# Redesigning a minibinder for 4-oxalocrotonate tautomerase

The target is bacterial 4-oxalocrotonate tautomerase.

Target sequence: MPFINMTVREGALTTEQRHETMARLTDALMFWEKVPETPAARKIMKGWVYEVAADADYIGGSPDHEKPFYFIEVRILSGRLDVLGKQGIIRDFAEIIMRIENSERTPENLRRVWVTINELDRDDWGIGGHTDWLRDYTSALEELS

Starting binder sequence: MSELDEEIEKLLRLADKQLRKHDAEGFGDEKHRAYFEELRDESRRARTDRDKEILAEKLVAFTFDLHDQFEAKKRAQ

The two are predicted to dock like this:
Amino acid sequence: MPFINMTVREGALTTEQRHETMARLTDALMFWEKVPETPAARKIMKGWVYEVAADADYIGGSPDHEKPFYFIEVRILSGRLDVLGKQGIIRDFAEIIMRIENSERTPENLRRVWVTINELDRDDWGIGGHTDWLRDYTSALEELS
Amino acid sequence: MSELDEEIEKLLRLADKQLRKHDAEGFGDEKHRAYFEELRDESRRARTDRDKEILAEKLVAFTFDLHDQFEAKKRAQ
Repeated sequence: MPFINMTVREGALTTEQRHETMARLTDALMFWEKVPETPAARKIMKGWVYEVAADADYIGGSPDHEKPFYFIEVRILSGRLDVLGKQGIIRDFAEIIMRIENSERTPENLRRVWVTINELDRDDWGIGGHTDWLRDYTSALEELS
Repeated sequence: MSELDEEIEKLLRLADKQLRKHDAEGFGDEKHRAYFEELRDESRRARTDRDKEILAEKLVAFTFDLHDQFEAKKRAQ
């Protein structure tokens, strides 16, 4: 049930690069969360890309920097990731961005990728207007059987 | 047993029912059977509500995928 937001300035990625980035980030998250790599499981992996204006990516309060910065936010149910999973996601997301950009993995380039992981209690996570979504899916499967 | 344990048992039955539907039509797949057995073994070892919730989500996803594959194969006949 995780959610991936990536914020980056307009023009940093082509449409093709944006699509590949989100696919690879989703795959990495599914791997570390130990979600089966299946079509149905992918349908509950939500993601968005927010593009800020080309001159609205600030470092030190200035938009004057040659290379874009990436803010990637993960929202996930508490307990789905241990420390190794969090470290793995943070490492893999930075590697994916470098690959997409065709950039060398220098400390300077890697520092342009910022990742946060926000853990939520099940009671704070609503799907379909309630927090008991597992029971809803089970009922739907009973109707199909 | 808890409500979550009952939900998992129901999900296991629903997944098994989908596998039997595949077998009856000649769509059986050893990889599906192996994965089902892995999930059933996991259900015997799961201790915390978190582990059980993860298992239930895997069963939901697996059973939906089995259903969708069955319907697609039926259309292709």

All structures and outcomes described here are computed predictions, and none has been confirmed by experiment.

## E3L + I54A

Does the E3L + I54A variant hold on to the target more tightly than the starting design, our first baseline?

Prediction: Seemingly not; its grip loosens.

In the binder, Glu3 on helix 1 forms a salt bridge with target Arg135, and Ile54 on helix 3 rests against target Arg80. Leucine has no charge to offer, and alanine has little reach. Either loss could matter, but the variant cannot be placed reliably on the target, so its contacts are unknown.

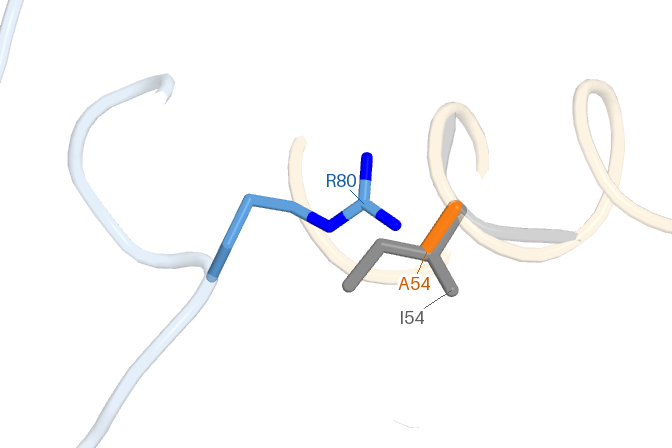
I54A beside target Arg80, overlaid on the baseline's pose, with the old side chain gray, the new one orange and target residues blue. Each close-up shows one of several predicted models, with close polar atoms joined by dashes; only those that persist from model to model count as bonds in the text.

## L4F + E53I

Does L4F + E53I undermine what the baseline already does well?

Prediction: No, it keeps pace.

Binder Leu4 only grazes target Leu134, whereas the larger phenylalanine reaches target Arg122. Meanwhile, isoleucine at binder position 53 gives up glutamate's salt bridge and most of its packing with that same arginine. The gain and loss may cancel, and the baseline stays unchanged.

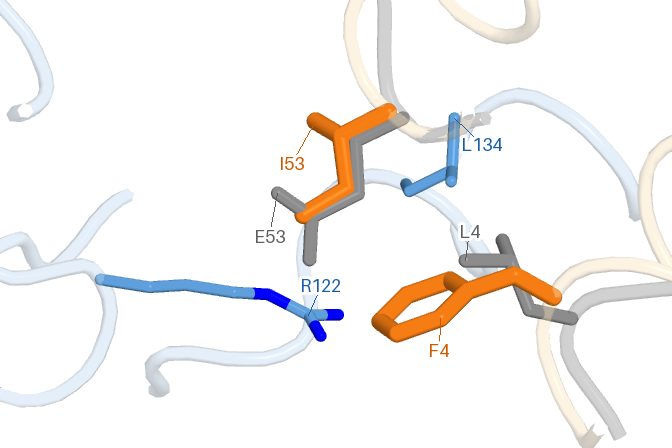
L4F and E53I with target Arg122 and Leu134.

## K58R + D65R

What's the binding outcome of K58R + D65R?

Prediction: A reduction.

Binder Lys58 lies against target Pro36, while binder Asp65 hydrogen-bonds to target Thr38 and the backbone of Ala40. A short, acidic side chain suits such a spot at the start of a helix, and a long, positive arginine probably cannot stand in. With no dependable pose for the variant, that remains an inference.

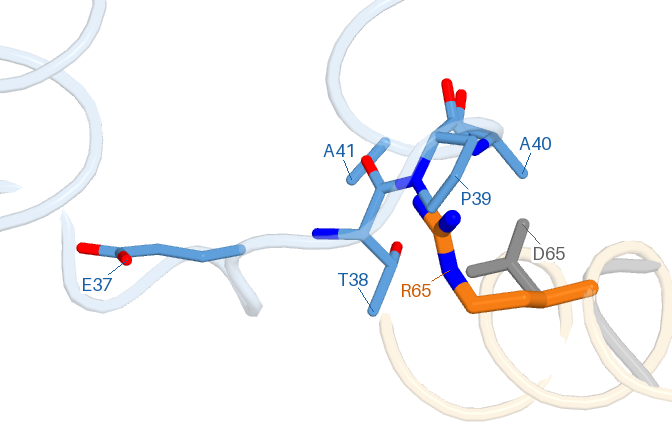
D65R overlaid on the baseline's pose, near target Thr38, Pro39 and Ala40.

## E7D + A61F

Does E7D + A61F bring about stronger binding than the baseline's?

Prediction: Yes, stronger binding is expected.

On binder helix 3, Ala61 touches only target Ala41; phenylalanine also reaches Pro36, Ala40 and Ile44. On helix 1, shortening Glu7 to aspartate trades contacts with target Leu134 and Thr138 for a salt bridge to Arg135. Binder Ile54 also shifts from target Arg80 to Lys34.

Covering a nonpolar patch with a ring is a plausible source of the gain, although neither replacement is tested alone. Both enter the new baseline.

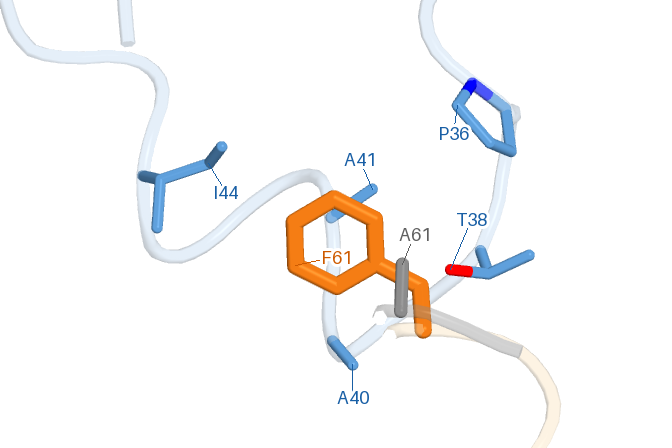
A61F among target Pro36, Ala40, Ala41 and Ile44.

## D7V + L14A

Rank D7V + L14A against the baseline: which binds more strongly?

Prediction: The baseline, by a wide margin.

Valine cannot keep binder Asp7's salt bridge to target Arg135, and alanine lacks the bulk that binder Leu14 sets against target Leu141 and Glu142. No trustworthy bound arrangement emerges, perhaps because helix 1 loses support in separate places at once.

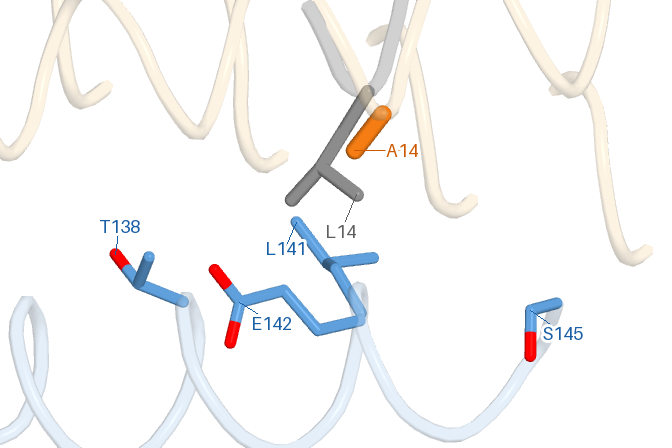
L14A facing target Leu141 and Glu142.

## D7K + K17L

Does the D7K + K17L variant grip the target more tightly?

Prediction: Apparently not; its hold weakens.

Reversing the charge at binder position 7 moves its salt bridge from target Arg135 to Asp132 and adds packing against Leu134. Binder Leu17 touches target Ser145, just as lysine does. These contacts don't explain the decline, a reminder that a new salt bridge is no guarantee of progress.

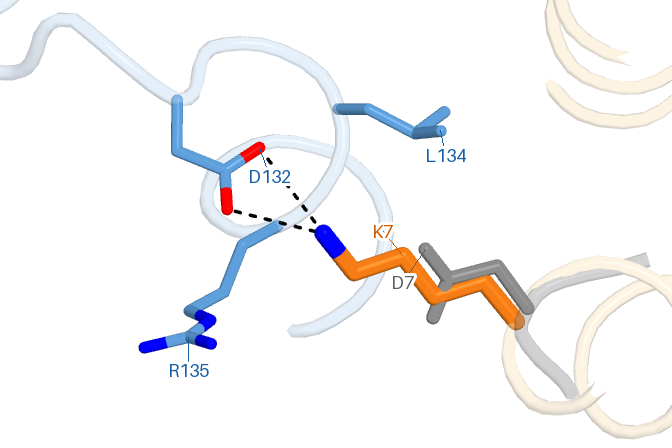
D7K with target Asp132, Leu134 and Arg135.

## E57D + F64K

Does E57D + F64K undercut the baseline's strengths?

Prediction: Yes, it undercuts them.

Binder Asp57 keeps glutamate's salt bridge to target Arg80 and its contact with Trp133, but loses Met1. Binder Phe64 lies against target Tyr137, Leu141 and Leu144; lysine retains only Leu141 and picks up Ala40. Swapping a ring for a charge on this hydrophobic surface is the likelier cost.

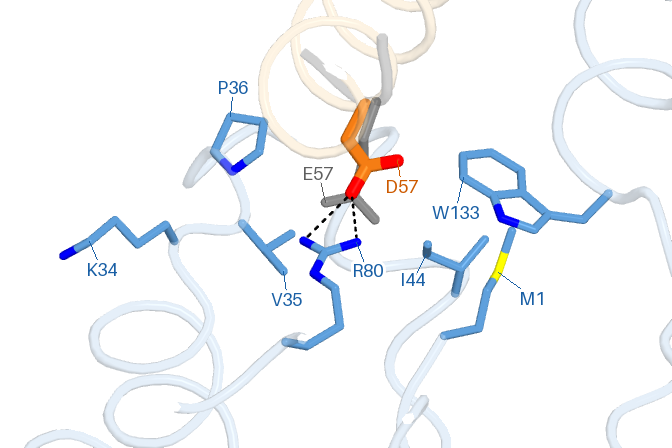
E57D near target Met1, Arg80 and Trp133.

## I54T + E57R

What happens to binding with I54T + E57R?

Prediction: No meaningful shift.

Binder Arg57 puts a positive charge beside target Arg80, glutamate's former partner, but finds a salt bridge with target Glu33. Binder position 54 exchanges packing against target Lys34 for a threonine hydrogen bond to Arg80. The new polar contacts may offset the repulsion. Neither replacement is kept.

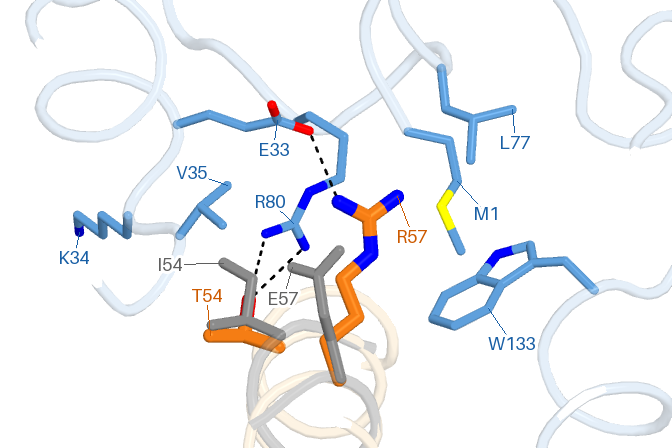
I54T and E57R with target Glu33, Lys34, Arg80 and Trp133.

## E57K + F64Y

Does E57K + F64Y produce stronger binding than the baseline's?

Prediction: No, modelled binding weakens.

Like arginine, binder Lys57 pairs with target Glu33 while sitting near the positive Arg80, though here without Thr54 alongside. Binder Tyr64 keeps phenylalanine's contacts with target Tyr137, Leu141 and Leu144. Charge repulsion, the added hydroxyl or both could be responsible.

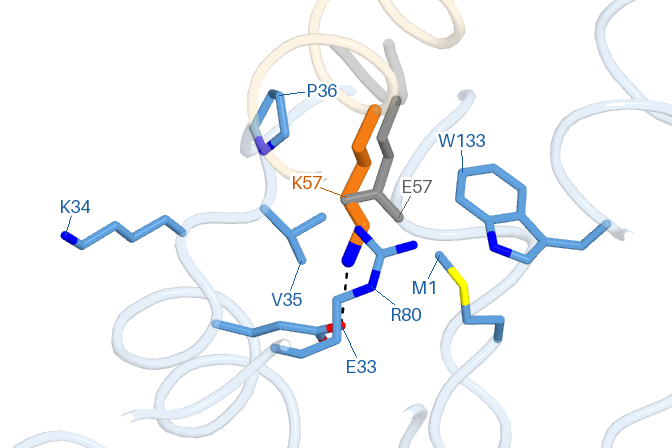
E57K near target Glu33, Val35, Arg80 and Trp133.

## R50K + E57K

Which binds more strongly, R50K + E57K or the baseline?

Prediction: The baseline appears far stronger.

Both replacements affect partners of target Arg80: binder Arg50 hydrogen-bonds to its backbone, and binder Glu57 pairs with its charge. Disturbing them together may unsettle this region, but the variant's placement is too uncertain to show what the lysines do.

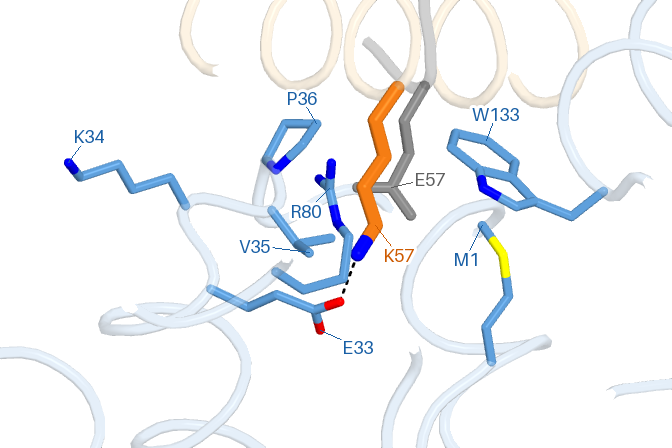
E57K with target Glu33, Lys34, Arg80 and Trp133.

## E57V + F61M

Does the E57V + F61M variant hold the target more firmly?

Prediction: Seemingly not; its grip loosens sharply.

Valine removes the charge that binder Glu57 offers target Arg80. Flexible methionine replaces the flat ring that binder Phe61 presents to the target patch around Pro36 and Ile44. No convincing pose results, possibly because neighboring turns of helix 3 both lose their fit.

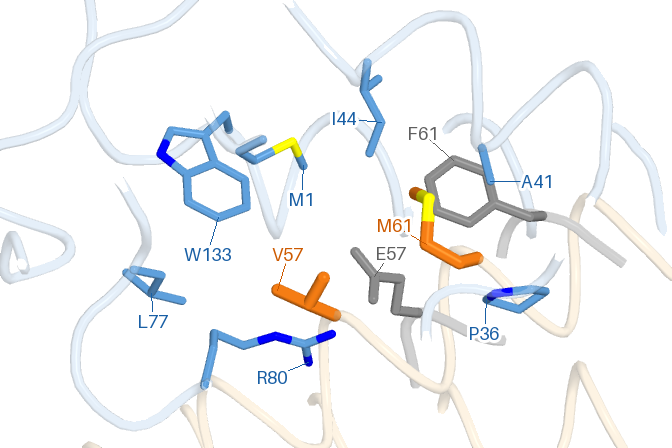
E57V and F61M among target Pro36, Ile44, Arg80 and Trp133.

## E57D + F61Y

Does E57D + F61Y erode what already works in the baseline?

Prediction: Yes, it loses ground.

Binder Asp57 preserves the salt bridge to target Arg80 and adds another to Arg122. Binder Tyr61, however, leaves target Pro36, Ala40 and Ala41, keeping Ile44 and meeting Met1. Its hydroxyl may suit the nonpolar patch poorly, though aspartate could share the blame, since both variants carrying it decline.

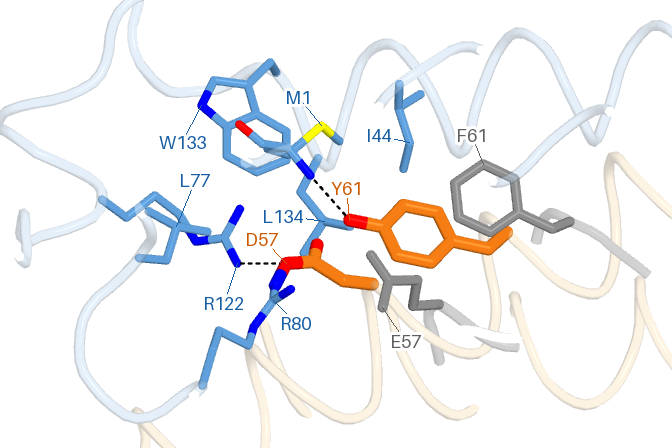
E57D and F61Y with target Met1, Ile44, Arg80 and Arg122.

## I54W + V60Q

What's the effect of I54W + V60Q on binding?

Prediction: A decrease.

Binder Trp54 keeps isoleucine's contact with target Lys34 and extends to Val35 and Arg80. At binder position 60, glutamine loses valine's packing against target Tyr137 but hydrogen-bonds to Thr138 and the Leu134 backbone. The added contacts don't account for the outcome; burying a polar amide or accommodating tryptophan may cost more than they return.

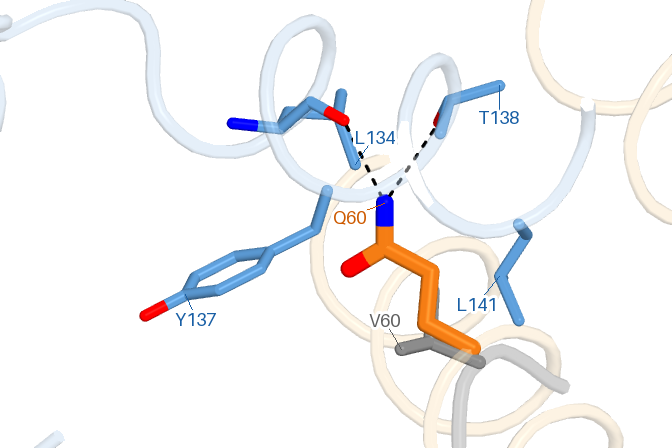
V60Q among target Leu134, Tyr137, Thr138 and Leu141.

## L11E + L14I

Does L11E + L14I lead to stronger binding than the baseline's?

Prediction: No, weaker binding is expected.

Binder Glu11 replaces leucine's packing against target Thr138 with a hydrogen bond. Binder Ile14 keeps target Glu142 but touches Thr138 in place of Leu141. Elsewhere on helix 1, Arg13 gains a salt bridge to target Glu142, while Glu3 loses its bridge to target Arg135. The new polar contacts seem a poor exchange for the leucines' fit.

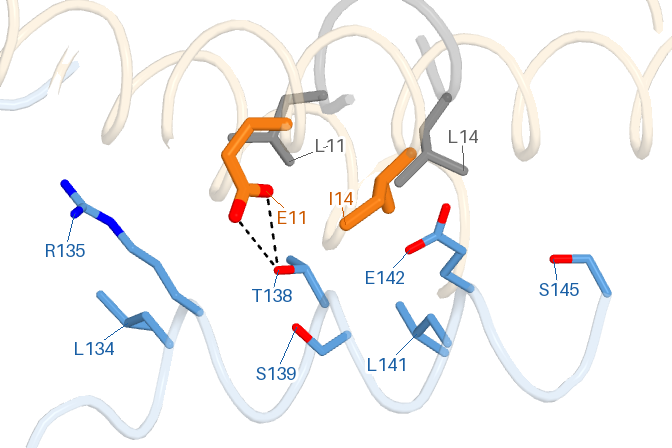
L11E and L14I along target Thr138, Leu141 and Glu142.

## R50H + I54M

Set R50H + I54M against the baseline: which binds more strongly?

Prediction: The variant appears stronger.

Binder Arg50 hydrogen-bonds to the target's Arg80 backbone but sits near the like-charged Lys34. Histidine gives up both interactions and just brushes target Gly79. Binder Met54 settles against target Arg80, where isoleucine favors Lys34. Reduced repulsion, better packing or both may explain the gain, and the pair joins the baseline.

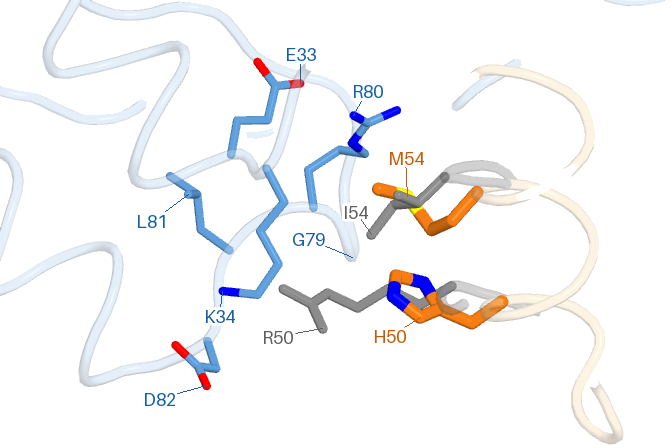
R50H and I54M near target Lys34, Gly79 and Arg80.

## F64Y + H67K

Does the F64Y + H67K variant cling to the target more tightly?

Prediction: It seems not; its hold slackens.

Binder Tyr64 gains a hydrogen bond to the backbone of target Tyr137 but loses phenylalanine's contact with Leu144. Binder Lys67 still touches that leucine, as histidine does. The hydrogen bond may not repay the altered packing on this hydrophobic surface.

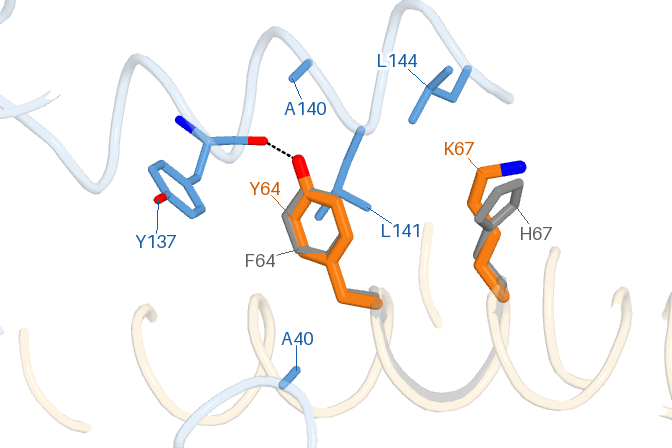
F64Y and H67K facing target Tyr137, Leu141 and Leu144.

## D7M + Q69E

Does D7M + Q69E undermine the baseline's fit to the target?

Prediction: No, it builds on it substantially.

Binder Met7 gives up aspartate's salt bridge and instead lies across target Leu134, Arg135 and Thr138. A long, uncharged side chain can cover the nonpolar parts of these residues, including the stalk of the arginine.

Binder position 69 makes no persistent target contact as either glutamine or glutamate. That points toward methionine as the main contributor, although an indirect effect of the added charge cannot be excluded. Both replacements are carried forward.

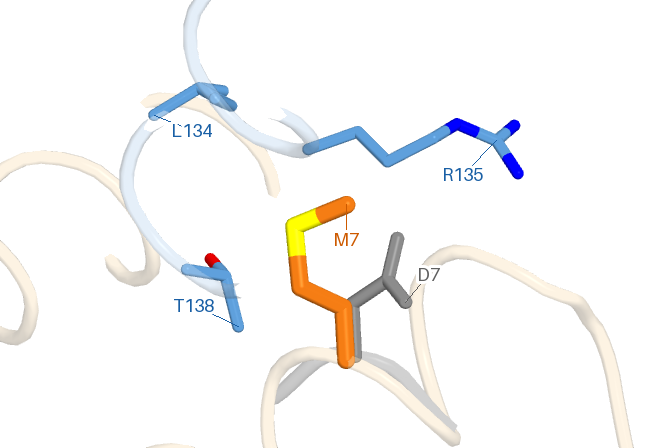
D7M with target Leu134, Arg135 and Thr138.

## F64Y + H67K alongside Met7 and Glu69

What's the binding outcome of F64Y + H67K on this updated baseline?

Prediction: A reduction again.

Binder Tyr64 once more trades target Leu144 for a hydrogen bond to the Tyr137 backbone, while binder Lys67 stays against Leu144. This time binder Val60 also loses target Leu141. The repeat suggests a local mismatch, without revealing which replacement causes it.

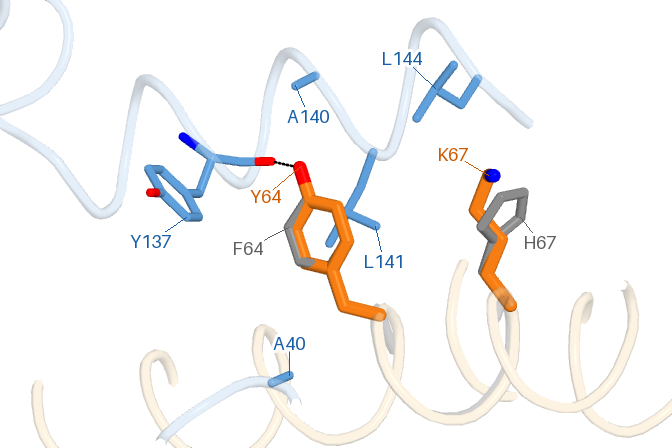
F64Y and H67K beside target Ala40, Tyr137, Leu141 and Leu144.

## L14S + K17R

Does L14S + K17R give stronger binding than the baseline's?

Prediction: No, computed binding weakens.

Small, polar Ser14 on the binder only skims target Leu141 and Glu142, which leucine covers. Binder Arg17 swaps lysine's contact with target Ser145 for hydrogen bonds to the backbones of Leu141 and Leu144. Binder Lys10 also loses its salt bridge to target Glu142, and binder Phe64 loses target Leu144. These losses probably outweigh the new bonds.

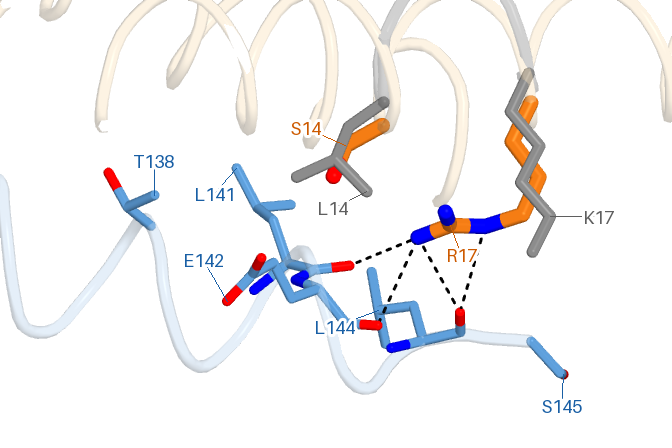
L14S and K17R with target Leu141, Glu142, Leu144 and Ser145.

## The final design: E7M + R50H + I54M + A61F + Q69E

The best design overall is the baseline established by D7M + Q69E, with position 7 having passed from glutamate through aspartate to methionine. It is predicted to bind far better than the starting design, and its interface is modelled with confidence.

Final binder sequence: MSELDEMIEKLLRLADKQLRKHDAEGFGDEKHRAYFEELRDESRRARTDHDKEMLAEKLVFFTFDLHDEFEAKKRAQ

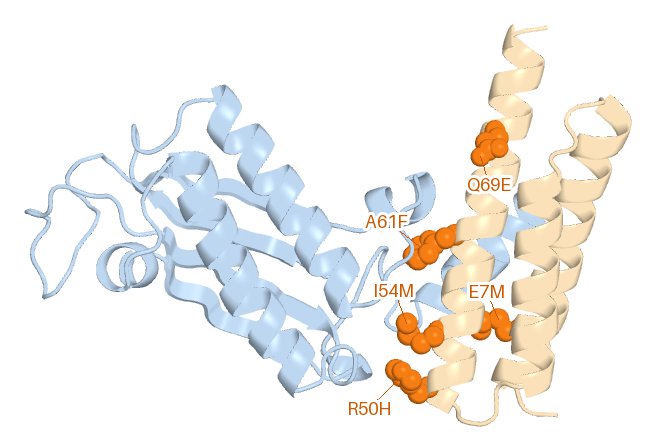
The final complex, with the target pale blue, the binder pale orange and side chains that differ from the start as orange spheres.

## What this target wants from a binder

The predictions favor a hydrophobic face shared by binder helices 1 and 3, though paired replacements leave each position's preference an inference. On helix 3, Phe61 covers target Pro36, Ala40, Ala41, Ile44 and Trp133, while binder Val60 and Phe64 meet the target helix around Tyr137 and Leu141. Helix 1 does best with a long, uncharged methionine at position 7 and leucines at 11 and 14, tracking the target from Leu134 to Glu142.

Around that face, the favored design keeps its polar partners. Binder Glu3, Glu53, Glu57 and Asp68 pair with target Arg135, Arg122, Arg80 and Lys43, respectively. Binder Lys10 pairs with target Glu142, and binder Asp65 hydrogen-bonds to target Thr38 and the Ala40 backbone. Near target Lys34 and Arg80, the predictions prefer histidine and methionine at binder positions 50 and 54.

They disfavor variants that shrink binder Leu14, put polar side chains at 11 or 60, replace the phenylalanine at 61 or 64 even with tyrosine, or reverse the charge at 65. A positive residue at 57 breaks even only as arginine alongside Thr54. Above all, they argue against giving up well-fitted nonpolar packing to gain a hydrogen bond.